The binder covered a mostly helical face of the DUF3562 domain-containing protein, where exposed hydrophobic side chains lay among charged ones, with loops at the edges.

Target sequence: MADRAREDEAIHGVVERLTDDLSATRSPAEVEAAVAKAHASFTGRPVREFVPVLVERKARALLSDSRAGQ

Starting antibody Fv: VH: QVQLQESGPGLVKPSETLSLTCTVSGYSIANVAELGWIRQPPGKGLEWIGSIIYGFDTEYNPSLKTRVTISVDTSKNQFSLKLSSVTAADTAVYYCARDPFEKEGGRISSNYGFDIWGQGTMVTVSS VL: QSALTQPPSASGSPGQSVTISCTGTSSDVRYIDRVSWYQQHPGKAPKLMIYENSKRASGVPDRFSGSKSGNTASLTVSGLQAEDEADYYCSSTYGETAEVFGGGTKLTVL

Folding the sequences together gives this model.
Amino acid sequence: MADRAREDEAIHGVVERLTDDLSATRSPAEVEAAVAKAHASFTGRPVREFVPVLVERKARALLSDSRAGQ
Amino acid sequence: QVQLQESGPGLVKPSETLSLTCTVSGYSIANVAELGWIRQPPGKGLEWIGSIIYGFDTEYNPSLKTRVTISVDTSKNQFSLKLSSVTAADTAVYYCARDPFEKEGGRISSNYGFDIWGQGTMVTVSS
Amino acid sequence: QSALTQPPSASGSPGQSVTISCTGTSSDVRYIDRVSWYQQHPGKAPKLMIYENSKRASGVPDRFSGSKSGNTASLTVSGLQAEDEADYYCSSTYGETAEVFGGGTKLTVL
Repeated sequence: MADRAREDEAIHGVVERLTDDLSATRSPAEVEAAVAKAHASFTGRPVREFVPVLVERKARALLSDSRAGQ
Repeated sequence: QVQLQESGPGLVKPSETLSLTCTVSGYSIANVAELGWIRQPPGKGLEWIGSIIYGFDTEYNPSLKTRVTISVDTSKNQFSLKLSSVTAADTAVYYCARDPFEKEGGRISSNYGFDIWGQGTMVTVSS
Repeated sequence: QSALTQPPSASGSPGQSVTISCTGTSSDVRYIDRVSWYQQHPGKAPKLMIYENSKRASGVPDRFSGSKSGNTASLTVSGLQAEDEADYYCSSTYGETAEVFGGGTKLTVL
């Protein structure tokens, strides 16, 4: 319970950072969708400590693709 | 002092599997980091093959994805590359490399840069 | 073809400045991010020079600087020295690929 809340807070931070970093090329809705997709790909992973940094990396990669906004 | 060293056969026959191992010293690969394989054909540029983050993801270059497997052996502090069905186009110098995560104030971040590389090993695909 | 375009060569005289560009293609890469730069001397492994667009790796002299504007990253080498003659590669994230490298630039010191 506490670890899930801590993870959710960290994921919210990822959305905020990416929205700020990519504001010139991506809408907040696009960022939220990419982060949610990336986060879902780690469902069921037993070690959660690194999930937020991996979500951030994966979401950035998704958002760099010219086709991601389509 | 962290060191990475590639090892494996320098000559591989066409259609066979190229198999390389990276031995890591001065750093436990069970610590989370991106562990990558990069190759460079003679006289040409760098090509990322794929990366593994121990305990989490393996990512592969889409152009190689169907032929590549990267794996980790934490007991030997090694990670490995297998590339199947090789042709002469797979002749290259193969590098292993590390991109560590940083931990500061309870937050973990990535640098997006391979800071330590092996010396590289030449693999020739020839009959 | 690489999704990141670099000029194949660049040159300068000792003491001058040279800038090497790295541009994402509009058909494949809408936005480059967290760009790194690597130096490679002949027969040697690449060496990380710049990461996260503009941060110098440990031990890299401050005459190497990186920047990013829009979909173009730049590496500037000021006070050019003979040992700076090498190949230089940029890298960035791209789509489902965690890394992509530019085609490389051969820097010649005249």

All structures and binding effects here were inferred by computation, not observed. Numbering runs sequentially along each chain. Binder residues are marked VH or VL, and unmarked residues are the target's. Each mutant was compared with the parent, the best design up to that point.

## Mutant 1: VL D28T

With VL D28T, the binder was expected to bind about as tightly as the parent. Both residues hydrogen-bonded to Ser66 through the backbone, which probably made the side chain matter little. The swap was not kept.

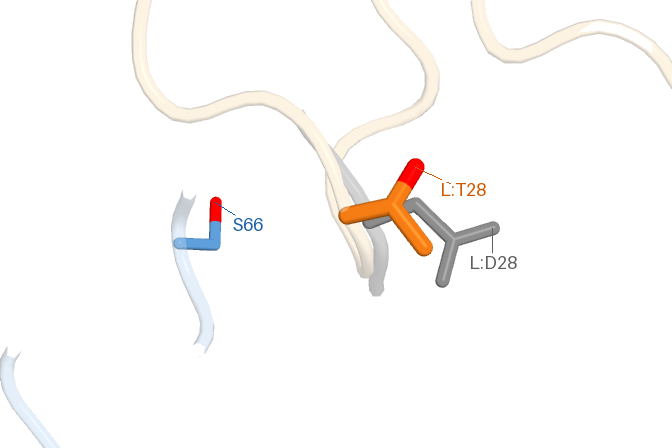
VL D28T beside Ser66, with the old side chain gray, the new one orange and target residues blue. Each close-up shows one of several predicted models, with close polar atoms joined by dashes; only those that persist from model to model count as bonds in the text.

## Mutant 2: VH S110R

VH S110R came out as a predicted loss and was dropped. The serine had touched and hydrogen-bonded to Arg57, whereas the mutant could not be placed reliably. A long, positive side chain probably suited that arginine poorly.

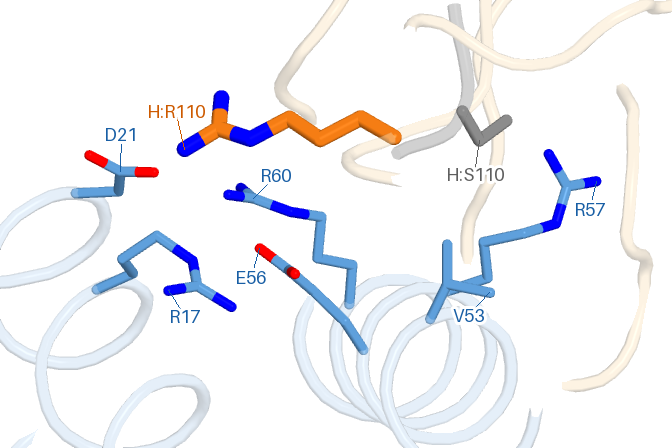
VH S110R laid onto the parent's pose, near Glu56, Arg57 and Arg60.

## Mutant 3: VL T93E

Carrying VL T93E, the binder formed a stronger modelled interaction. The threonine had rested against Ala61, while glutamate reached Arg57 for a salt bridge. That pairing apparently outweighed the contacts VH Asp99, Phe101 and Ser110 lost with the same arginine. This became the parent.

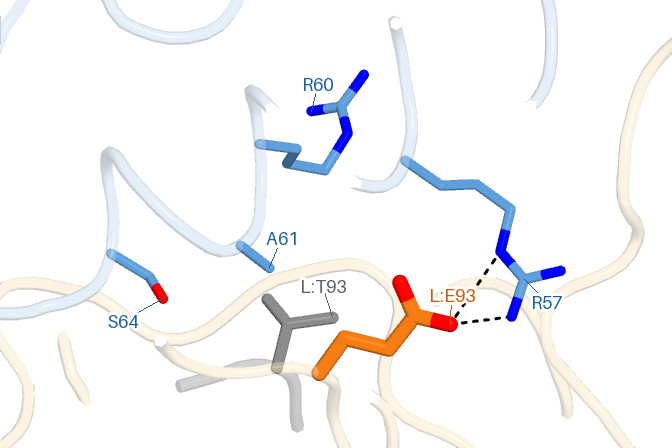
VL T93E with Arg57, Arg60, Ala61 and Ser64.

## Mutant 4: VH I108Y

For VH I108Y, predicted binding was much like the parent's. Tyrosine covered Glu49, Phe50 and Val53 as isoleucine had, and added a hydrogen bond to Glu49. Losses elsewhere, including a salt bridge from VH Arg107 to Glu56, may have offset it. Isoleucine stayed.

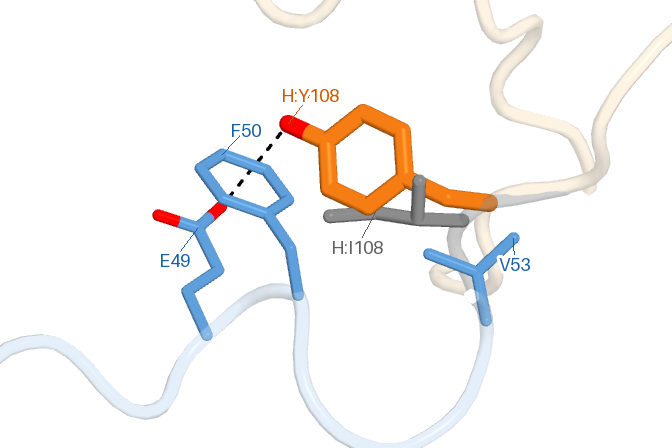
VH I108Y against Glu49, Phe50 and Val53.

## Mutant 5: VL D33N

Making VL D33N would probably compromise binding. The aspartate had formed a salt bridge with Arg60, and the mutant had no dependable pose. Since asparagine is similar in shape but neutral, charge was the likely requirement. Aspartate was retained.

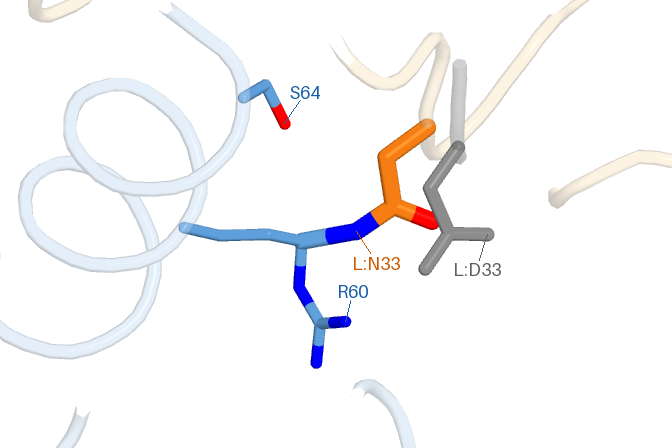
VL D33N near Arg60 and Ser64.

## Mutant 6: VH F56L

With VH F56L, binding was expected to stay about level, and the parent stood. Leucine kept the ring's contacts with Val47, Phe50 and Leu54, gave up Phe42 and Val51, and made a backbone hydrogen bond to Arg45. An aromatic ring seemed dispensable.

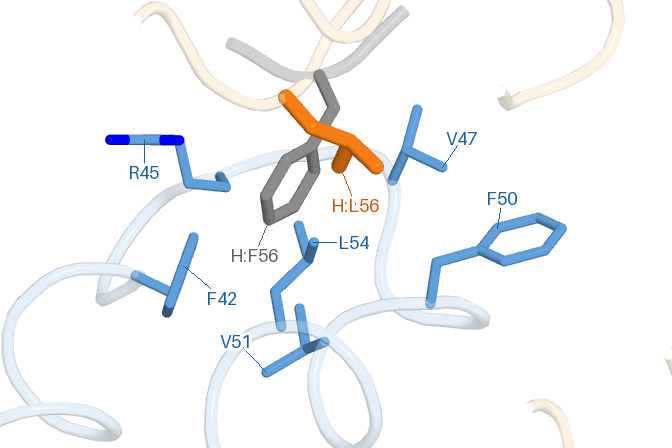
VH F56L among Phe42, Val47, Phe50 and Leu54.

## Mutant 7: VH F56M

VH F56M was a predicted winner and became the parent. Methionine touched only Phe42, Val47 and Leu54, so broader coverage was not the explanation. Its flexible, unbranched chain may have settled better than phenylalanine or leucine. Across the interface, VL Asp28 gained a salt bridge to Arg67.

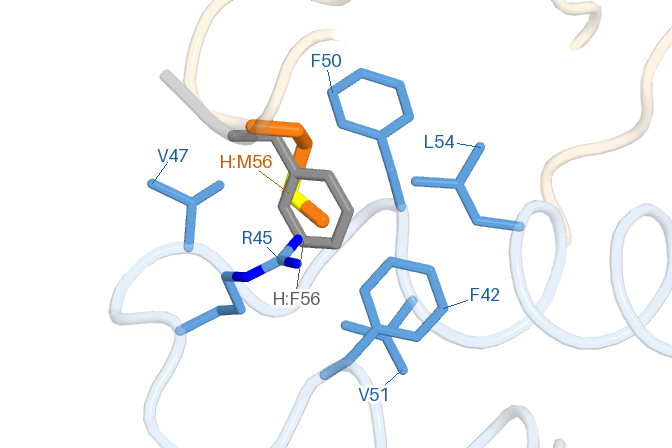
VH F56M with Phe42, Val47, Phe50 and Leu54.

## Mutant 8: VL Y31N and D33N

Together, VL Y31N and D33N sharply reduced predicted binding and were discarded. The tyrosine had lain against Leu22, Leu63 and Ser64, hydrogen-bonding to the target's backbone, and the aspartate had paired with Arg60. No reliable pose emerged. The larger drop than with D33N alone suggested that the ring mattered too, although the parents differed.

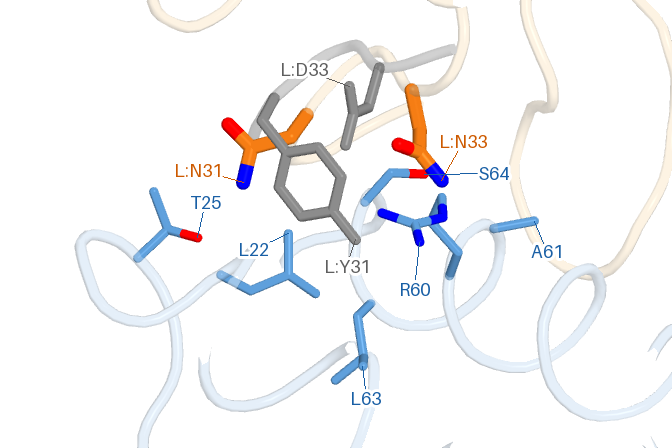
VL Y31N and D33N laid onto the parent's pose, near Leu22, Arg60, Leu63 and Ser64.

## Mutant 9: VH D57E and E59R

Carrying VH D57E and E59R, the binder interacted more strongly in the model, and both swaps were kept. The longer acid traded a salt bridge with Arg45 for one with Lys58 and touched Phe42. VH Glu59 had only grazed Lys58, and its replacement sat near the like-charged Arg57. The new bridge was a plausible benefit, but neither swap was tested alone.

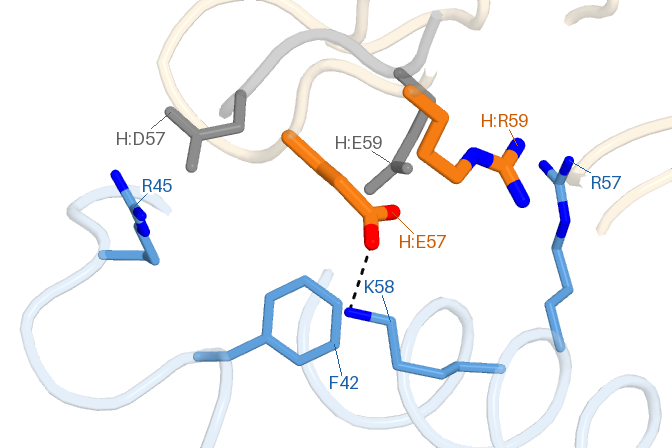
VH D57E and E59R with Phe42, Arg45, Arg57 and Lys58.

## Mutant 10: VH M56I, VL Y31N and Y94S

The combination of VH M56I with VL Y31N and Y94S was predicted to bind far more loosely and was dropped. Isoleucine gained Phe50 but left Pro46 and Val47. VL Asn31 lost the ring's contacts with Leu22 and Leu63, and VL Ser94 lost those with Ser64 and Asp65. Removing both rings probably hurt, though the blame could not be divided.

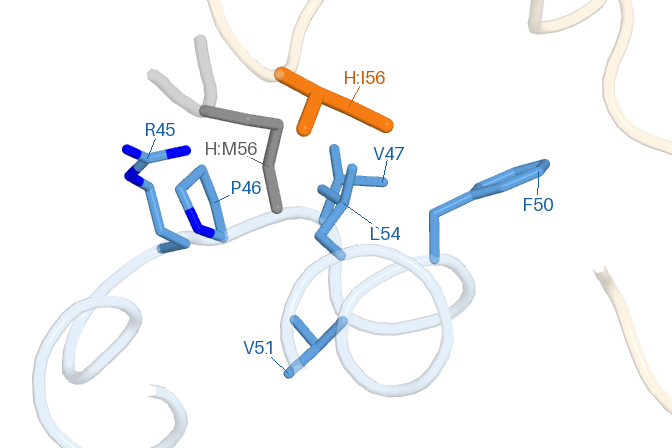
VH M56I near Arg45, Val47, Phe50 and Leu54.

## Mutant 11: VH V32P and S110K

Introducing VH V32P and S110K would probably weaken binding, so neither was kept. Proline held Phe50 but lost Val47. Lysine replaced the serine's hydrogen bond to Arg57 with a like charge. That echoed S110R, although proline may have contributed.

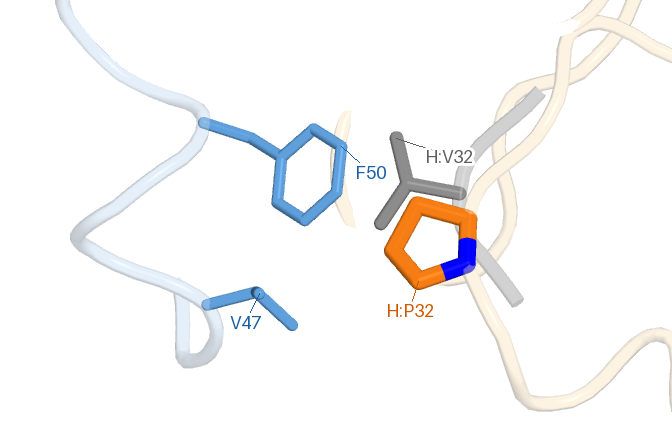
VH V32P beside Val47 and Phe50.

## Mutant 12: VL Y94K

With VL Y94K, the binder was expected to bind less tightly. Tyrosine had lain against Ser64 and Asp65 and hydrogen-bonded to the latter. Lysine made no lasting contact despite the nearby acid, suggesting that the ring's shape counted for more than opposite charge. Tyrosine stayed.

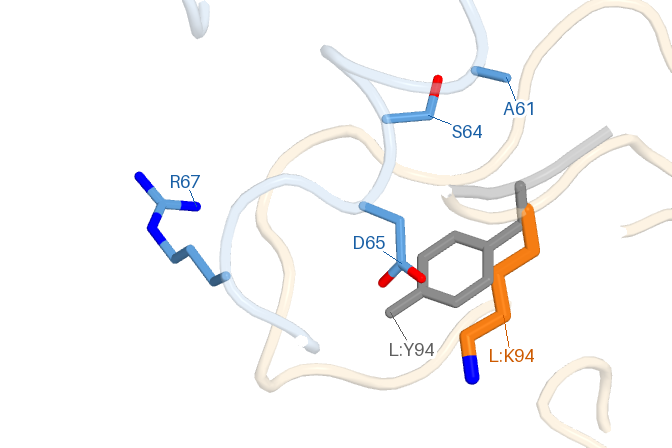
VL Y94K near Ser64, Asp65 and Arg67.

## Mutant 13: VH F101Y

VH F101Y was a heavy predicted loss and was rejected. Phenylalanine had nestled against Phe50, Val53, Leu54 and Arg57. Tyrosine hydrogen-bonded to Arg57 but no longer packed against it or Leu54. Accommodating the hydroxyl probably pulled the ring out of its hydrophobic seat.

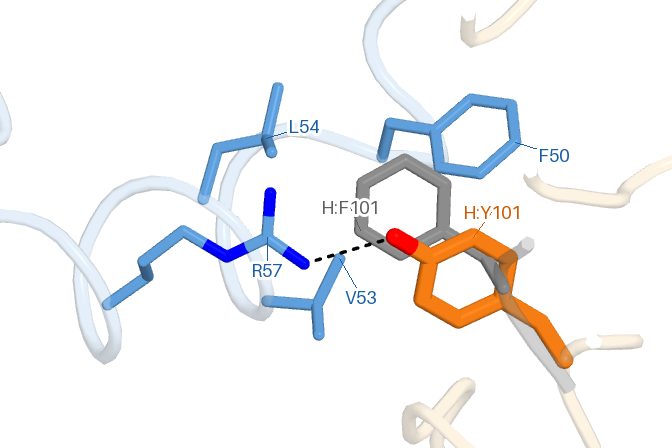
VH F101Y among Phe50, Val53, Leu54 and Arg57.

## Mutant 14: VH V32G, M56L and Y112R

Under VH V32G, M56L and Y112R, modelled engagement fell far below the parent's, and all were discarded. Glycine lost Val47 and scarcely reached Phe50, while leucine still covered Val47 and Leu54. Arginine put a positive charge where the tyrosine had rested on Arg57. The whole pose moved, so no single cause could be assigned.

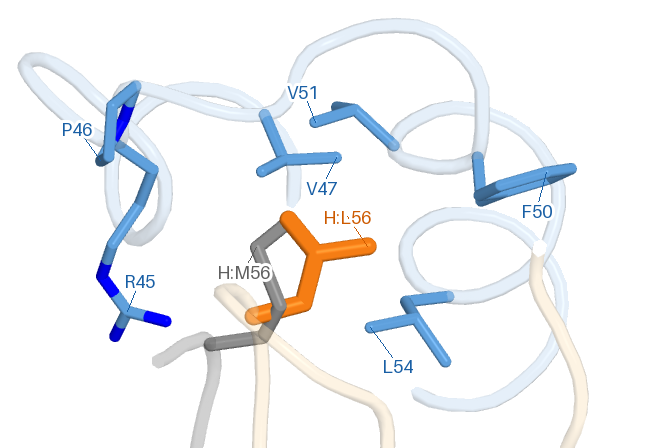
VH M56L with Arg45, Val47, Phe50 and Leu54.

## Mutant 15: VH V32G, E57D and I108D

Carrying VH V32G, E57D and I108D, the binder formed a much weaker predicted interaction, and the parent stood. With no trustworthy pose, the reasons were guesses. The swaps removed a valine from Val47 and Phe50, shortened the acid paired with Lys58, and put a negative charge by Glu49 and the hydrophobic Phe50 and Val53.

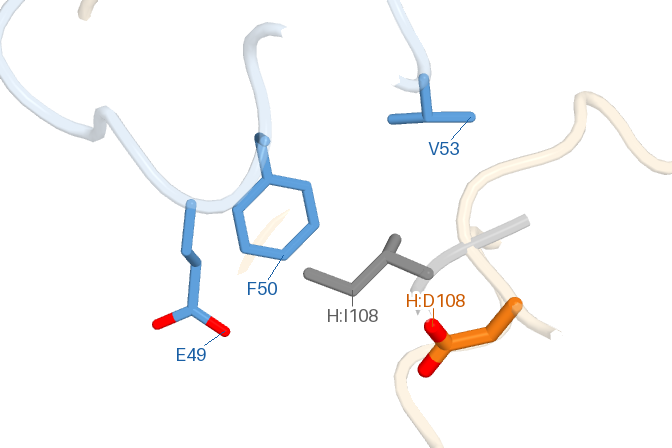
VH I108D laid onto the parent's pose, by Glu49, Phe50 and Val53.

## Mutant 16: VH G55L

For VH G55L, the prediction was tighter binding, and it became the parent. Glycine had only brushed Arg45 and Pro46. Leucine reached Pro46 and Val47, probably burying hydrophobic loop surface that had been left open.

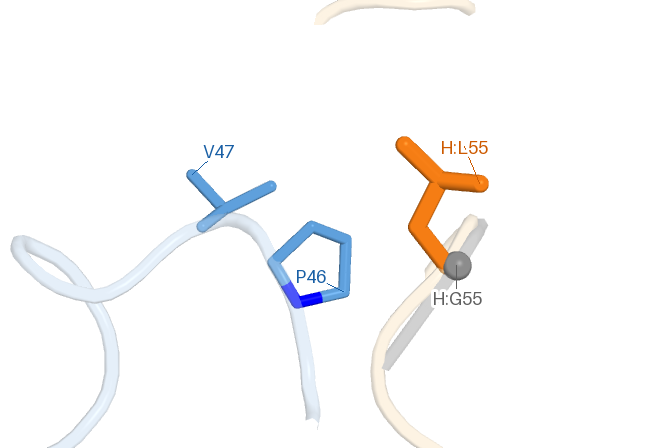
VH G55L against Pro46 and Val47.

## Mutant 17: VH E34R, VL R30K and E96K

Adding VH E34R with VL R30K and E96K would probably improve binding, and all were kept. VH Arg34 lay against Arg57 and VL Lys96 near Lys37, each replacing a salt bridge with like charges. VL Lys30 stayed against Thr25 and Arg26, and VL Gly95 gained a backbone hydrogen bond to Ser64. These contacts did not readily explain the gain, and no swap was isolated.

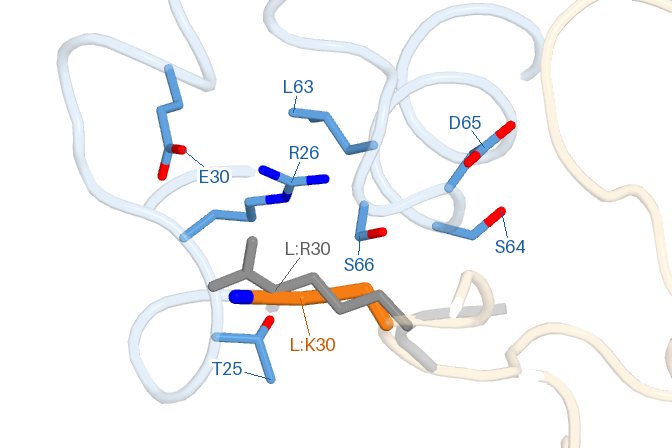
VL R30K near Thr25, Arg26 and Ser64.

## The resulting design

Mutant 17 was the best overall, with a confidently modelled interface and far better predicted binding than the start. It carried VH E34R, G55L, F56M, D57E and E59R, plus VL R30K, T93E and E96K.

Final sequence: VH: QVQLQESGPGLVKPSETLSLTCTVSGYSIANVARLGWIRQPPGKGLEWIGSIIYLMETRYNPSLKTRVTISVDTSKNQFSLKLSSVTAADTAVYYCARDPFEKEGGRISSNYGFDIWGQGTMVTVSS VL: QSALTQPPSASGSPGQSVTISCTGTSSDVKYIDRVSWYQQHPGKAPKLMIYENSKRASGVPDRFSGSKSGNTASLTVSGLQAEDEADYYCSSEYGKTAEVFGGGTKLTVL

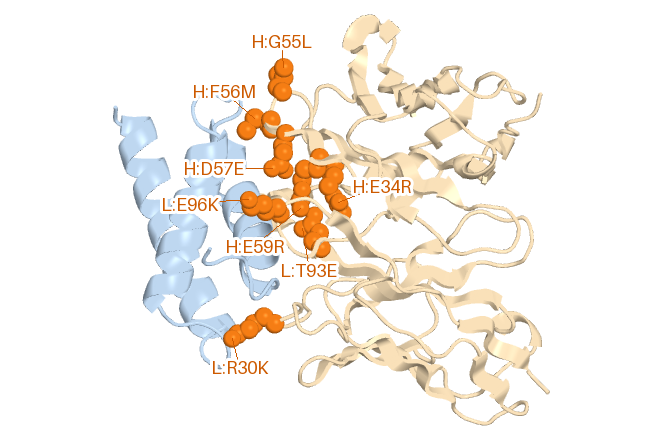
The final complex, with the target pale blue, the binder pale orange and changed side chains as orange spheres.

The predictions favored hydrophobic cover from Pro46 to Leu54: phenylalanine at VH 101, methionine at VH 56, leucine at VH 55, and isoleucine or tyrosine at VH 108. They also favored acids at VL 33 and VL 93, facing Arg60 and Arg57, and a small polar serine at VH 110. Tyrosine at VL 94 was preferred against Ser64 and Asp65. Support for VL Tyr31, VH Val32 and VH Glu57 came only from combined swaps.

They argued against a hydroxyl on VH Phe101, neutralizing VL Asp33, replacing the VL tyrosines, and long basic side chains at VH 110. Charge matching was only a partial guide, since the best design tolerated VH Arg34 beside Arg57, and an added hydrogen bond did not guarantee a predicted gain.